Q: The target is a bacterial MerR family transcriptional regulator, with this sequence: MTTKRLEQIMMRLPGLNLPERSEYVAWAQLVELTSIEPAQVAELVDLGWITPARTGASEYLFRLRDVYRIHKLMRLVKDLDISFGGGSIIVDLLERIEELEKEIVELRRLV

The starting minibinder is: SKSERLVSKMLKALLRSEAEAEEIKASGVDPEHVESILKKLAVMRNYYSAGLSSDEALKEGDAKIFNQ

Modelled complex:
Amino acid sequence: MTTKRLEQIMMRLPGLNLPERSEYVAWAQLVELTSIEPAQVAELVDLGWITPARTGASEYLFRLRDVYRIHKLMRLVKDLDISFGGGSIIVDLLERIEELEKEIVELRRLV
Amino acid sequence: SKSERLVSKMLKALLRSEAEAEEIKASGVDPEHVESILKKLAVMRNYYSAGLSSDEALKEGDAKIFNQ
Repeated sequence: MTTKRLEQIMMRLPGLNLPERSEYVAWAQLVELTSIEPAQVAELVDLGWITPARTGASEYLFRLRDVYRIHKLMRLVKDLDISFGGGSIIVDLLERIEELEKEIVELRRLV
Repeated sequence: SKSERLVSKMLKALLRSEAEAEEIKASGVDPEHVESILKKLAVMRNYYSAGLSSDEALKEGDAKIFNQ
């Protein structure tokens, strides 16, 4: 699944006012975007890897950032045959490397 | 094996980032920020060098560094 797909779903989220853009997606959109199963989401919540927001008795919202992280995890599991648990750790480490690389690039511009 | 190759690529990226951060450190620009980056890179390098021996150990190490 691509970044363009995520952007289109963000633009079409029903019932959300987007003057500041929605940073959340509903369960149905998360499944559509990532193909994650309920048991896998429960595991990620138990690990503290994601923390869904609750908006009512039966509705959960997921941060857009966590949707991207889940997307990367599902790709690692599917494309590279990496275990689900190992994949979640690799996604975290990849994100932190990318963040540090961006900080280094910005500091390089000051040199 | 696939996960080992991915970890090796990540370790190489960390080593390149450490080298670039050390060059920036020599320039004297924003030394506290550069030192913070070097500390984080060193922690991550140590975890990669030891391998992914435990999911919990790696998450705990990240939490200590990035939640400070």

A: All structures and effects discussed here are a structural model's predictions, plausible but untested by experiment.

Q: The first step gives the binder leucine in place of Met10, methionine in place of Leu41, tryptophan in place of Tyr48 and glutamine in place of Asp55. What happens?

A: These swaps are expected to hurt, so the start remains the reference, the best design so far. Neither version has a reliable placement on the target, so contacts cannot say why.

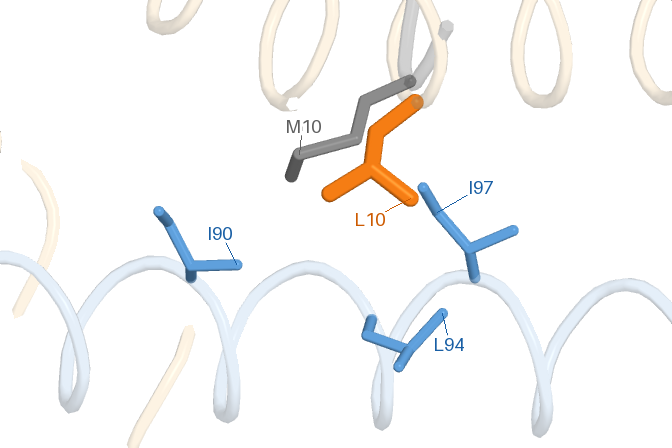
Leucine (orange) in place of Met10 (gray), overlaid near target Ile90, Leu94 and Ile97 (blue). The close-ups each come from a single predicted structure, whose polar contacts are dashed; some don't hold up in repeat predictions, and the text doesn't count them.

Q: What about valine in place of Glu20?

A: That is also expected to hurt. Valine suits helices less well than glutamate and may unsettle the first helix, but there is no dependable pose to check.

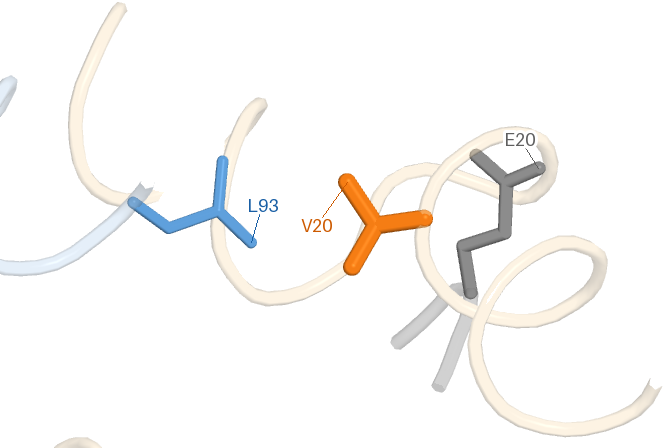
Valine in place of Glu20, overlaid near target Leu93.

Q: And leucine in place of Val29, valine in place of Met44, isoleucine in place of Leu52 and glutamate in place of Phe66?

A: Together they are expected to hurt. They span both loops and the second and third helices, and the uncertain docking singles out none.

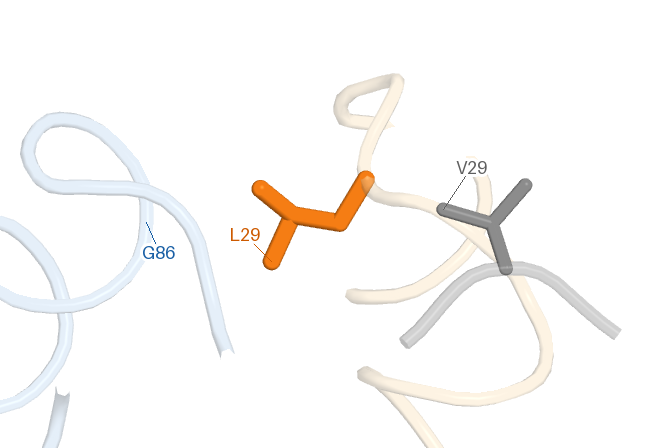
Leucine in place of Val29, overlaid near target Gly86.

Q: How about tryptophan in place of Val29 with isoleucine in place of Lys40?

A: The pair is expected to hurt. It enlarges a loop residue and removes a charge from the second helix, with the binder's placement still unresolved.

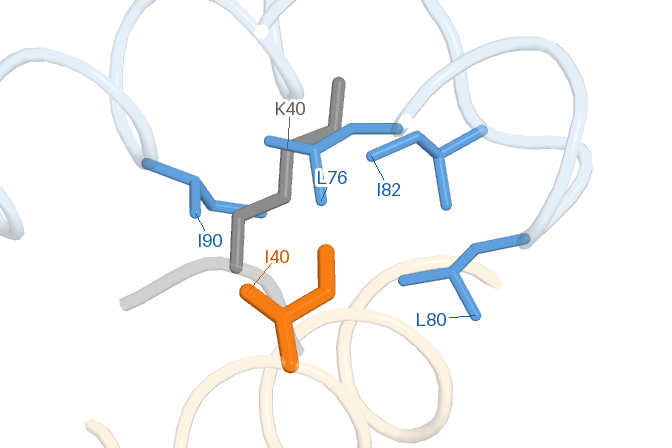
Isoleucine in place of Lys40, overlaid near target Leu76, Leu80, Ile82 and Ile90.

Q: What of methionine in place of Leu14, glutamate in place of both Asp30 and Ile37, and leucine in place of Lys59?

A: This set is likewise expected to hurt, with no trustworthy contacts to explain it. The start is still the reference.

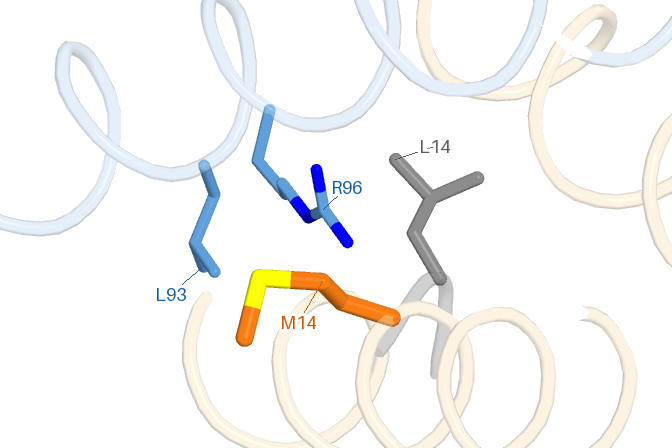
Methionine in place of Leu14, overlaid near target Leu93 and Arg96.

Q: And glutamate in place of Lys40?

A: It is expected to help, and joins the reference. The binder now takes a well-defined pose, in which Glu40 on its second helix forms a salt bridge with target Arg96 and rests against target Leu100. The positive lysine probably repelled that arginine, whereas glutamate attracts it.

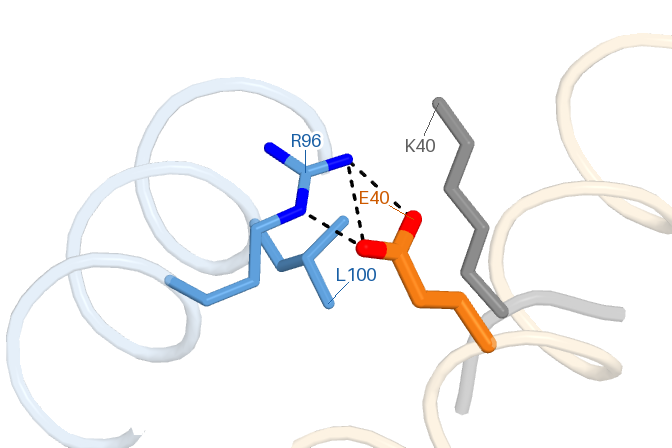
Glutamate in place of Lys40, with target Arg96 and Leu100.

Q: What follows from aspartate in place of Leu14 and glutamate in place of Leu58?

A: They are expected to hurt badly. Binder Leu14 lies against target Ile97, and binder Leu58 against target Ile90; after the swaps, the pose becomes uncertain. Burying charges against these hydrocarbon side chains is probably costly, though either swap could be responsible.

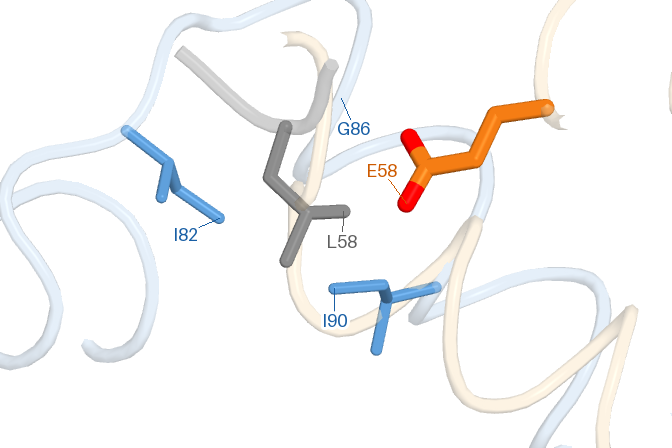
Glutamate in place of Leu58, overlaid near target Ile82, Gly86 and Ile90.

Q: Suppose the binder has methionine in place of Ser17, asparagine in place of Ala50, alanine in place of Leu58 and leucine in place of Phe66?

A: Little change is expected, and the reference stays. Ser17 only grazes target Glu101 and Ile104, while methionine packs against both, plus target Ile97 and Leu100. However, binder positions 58 and 66 lose their contacts, and loop position 50 has no steady contact either way. Gains and losses may cancel.

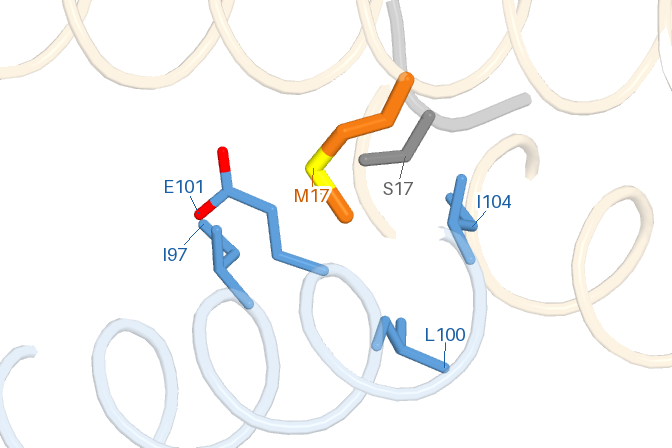
Methionine in place of Ser17, with target Ile97, Leu100, Glu101 and Ile104.

Q: And glutamine in place of Ser17, alanine in place of both Glu60 and Gly61, and leucine in place of Phe66?

A: This step comes out about even and is not kept. Gln17 hydrogen-bonds to target Glu101 and the backbone of target Ile97. Meanwhile binder positions 60 and 61 let go of target Ser83, and position 66 leaves target Ile89, Asp92 and Leu93.

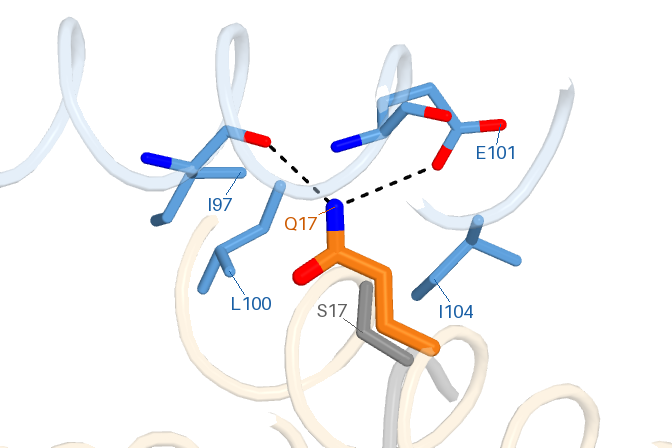
Glutamine in place of Ser17, with target Ile97, Leu100, Glu101 and Ile104.

Q: What about histidine in place of Ile37 and isoleucine in place of Phe66?

A: That is expected to hurt greatly. Binder Ile37 sits against target Leu100 and Ile104, and the variant has no reliable pose. Since other variants tolerate losing Phe66, polar histidine on this nonpolar patch is the likelier cause.

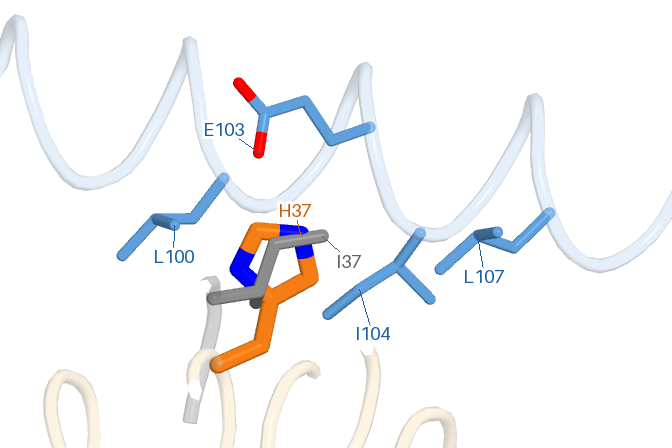
Histidine in place of Ile37, with target Leu100, Glu103, Ile104 and Leu107.

Q: And alanine in place of Ile24?

A: This swap alone is expected to hurt severely. Ile24, late in the first helix, contacts target Leu107, Arg108 and Val111. Alanine is presumably too short to fill that space, and the docking becomes uncertain.

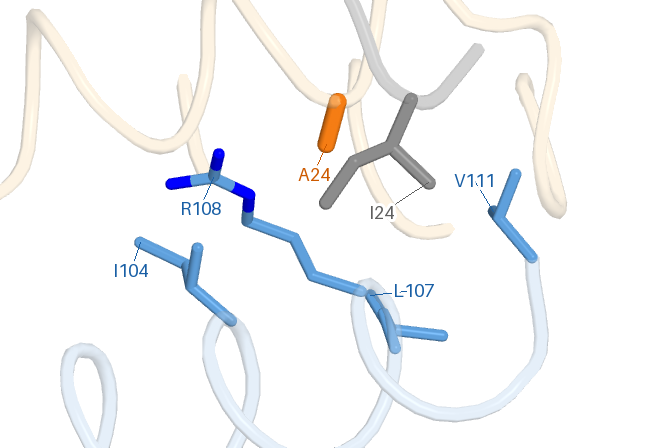
Alanine in place of Ile24, with target Ile104, Leu107, Arg108 and Val111.

Q: How do leucine in place of Ser3 and tyrosine in place of Asp62 fare?

A: They are expected to help a great deal, and both enter the reference. Asp62 only brushes target Ile89, whereas tyrosine packs against it, as binder Tyr47 now does too. Ser3 rests on target Leu80, while leucine just skims target Leu80 and Ile90. An aromatic ring replacing a charge beside a hydrophobic residue looks the stronger explanation, but neither swap is tested alone.

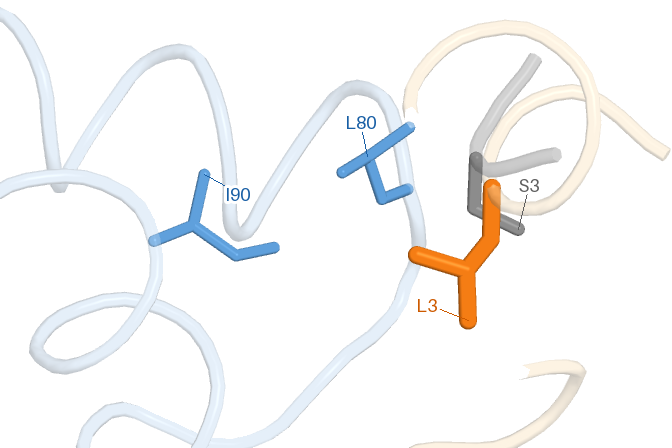
Leucine in place of Ser3, with target Leu80 and Ile90.

Q: What about valine in place of Asp30?

A: No real difference is expected, so Asp30 stays. Either side chain at this loop position touches target Leu107, suggesting that the charge matters little.

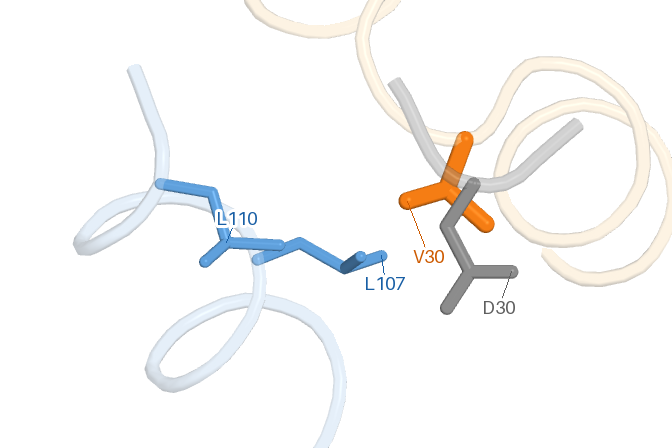
Valine in place of Asp30, with target Leu107 and Leu110.

Q: And phenylalanine in place of Tyr47 with asparagine in place of Asp55?

A: These are expected to hurt a lot. Binder position 47 loses its hold on target Ile89 and Leu93. Asp55, on the third helix, touches target Ile82 and hydrogen-bonds to both backbone and side chain of target Ser83; asparagine keeps only the side-chain bond. Aspartate's two accepting oxygens may suit that target loop better, though the swaps are not separated.

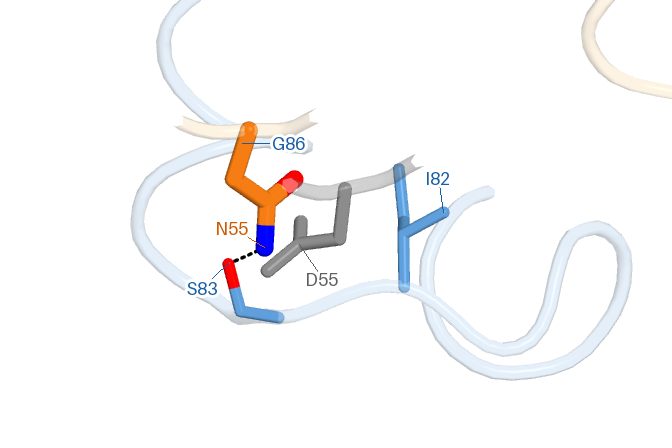
Asparagine in place of Asp55, with target Ile82, Ser83 and Gly86.

Q: What does lysine in place of Ile37 do?

A: It is expected to hurt sharply. Lysine gains a salt bridge with target Glu103, but gives up the packing against target Leu100 and Ile104 and brings a like charge near target Arg96. Binder His33 also loses its hydrogen bond to target Glu103. The new salt bridge apparently cannot repay those costs.

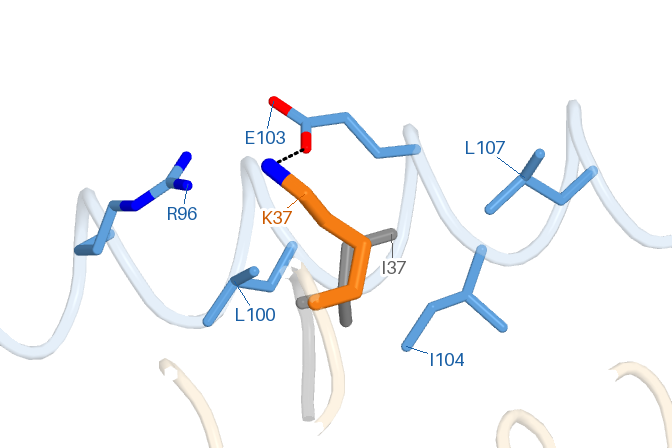
Lysine in place of Ile37, with target Arg96, Leu100, Glu103 and Ile104.

Q: And isoleucine in place of Glu40?

A: This is expected to hurt heavily. Isoleucine cannot form the salt bridge with target Arg96, and the binder loses its clear placement. So the negative charge itself seems to matter, beyond simply removing the original lysine.

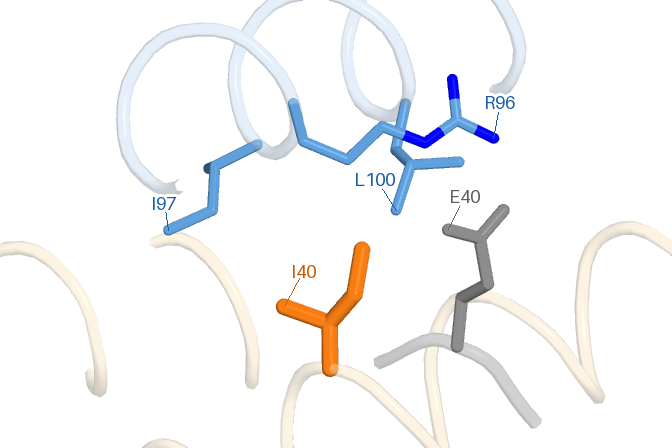
Isoleucine in place of Glu40, overlaid near target Arg96, Ile97 and Leu100.

Q: What about lysine in place of Leu6, phenylalanine in place of Tyr47, leucine in place of Tyr48 and arginine in place of Lys59?

A: The combination is expected to help, and becomes the reference. Binder position 6 shifts from target Ile90 to Leu80, and Arg59 covers target Gly86 as well as the Gly85 that lysine reaches, perhaps because glycines leave room for its flat tip. Leu48 touches target Leu93 more lightly than tyrosine does. Phe47 keeps target Ile89 and Leu93 here, which casts suspicion on Asn55 in the earlier pairing. No single swap can take the credit.

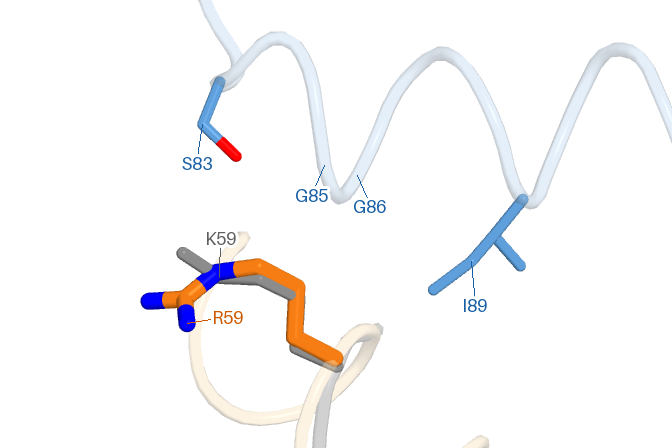
Arginine in place of Lys59, with target Ser83, Gly85, Gly86 and Ile89.

Q: Which design is best overall?

A: The current reference, predicted to be far better than the start. It carries Leu3, Lys6, Glu40, Phe47, Leu48, Arg59 and Tyr62: SKLERKVSKMLKALLRSEAEAEEIKASGVDPEHVESILKELAVMRNFLSAGLSSDEALREGYAKIFNQ

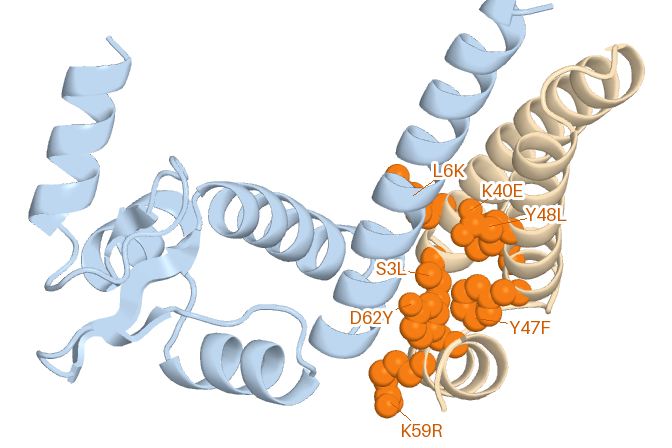
The whole complex, with the target pale blue, the binder pale orange and side chains that differ from the start as orange spheres.

Q: What does this target want from a binder?

A: The predictions favor hydrophobic cover along the target's helical stripe from Ile89 to Val111. Single swaps best support large nonpolar side chains at binder positions 24 and 37, and an acidic one at 40 facing target Arg96. Combined swaps suggest a nonpolar residue at 14, aromatic rings at 47 and 62 against target Ile89, and aspartate at 55 for target Ser83. Binder Met10, Leu41, Met44 and Leu58 fill out the packing, while positions 17 and 30 appear tolerant.

The predictions disfavor shrinking Ile24, putting polar or charged residues at 37, placing lysine or isoleucine at 40, and making 14 and 58 both acidic.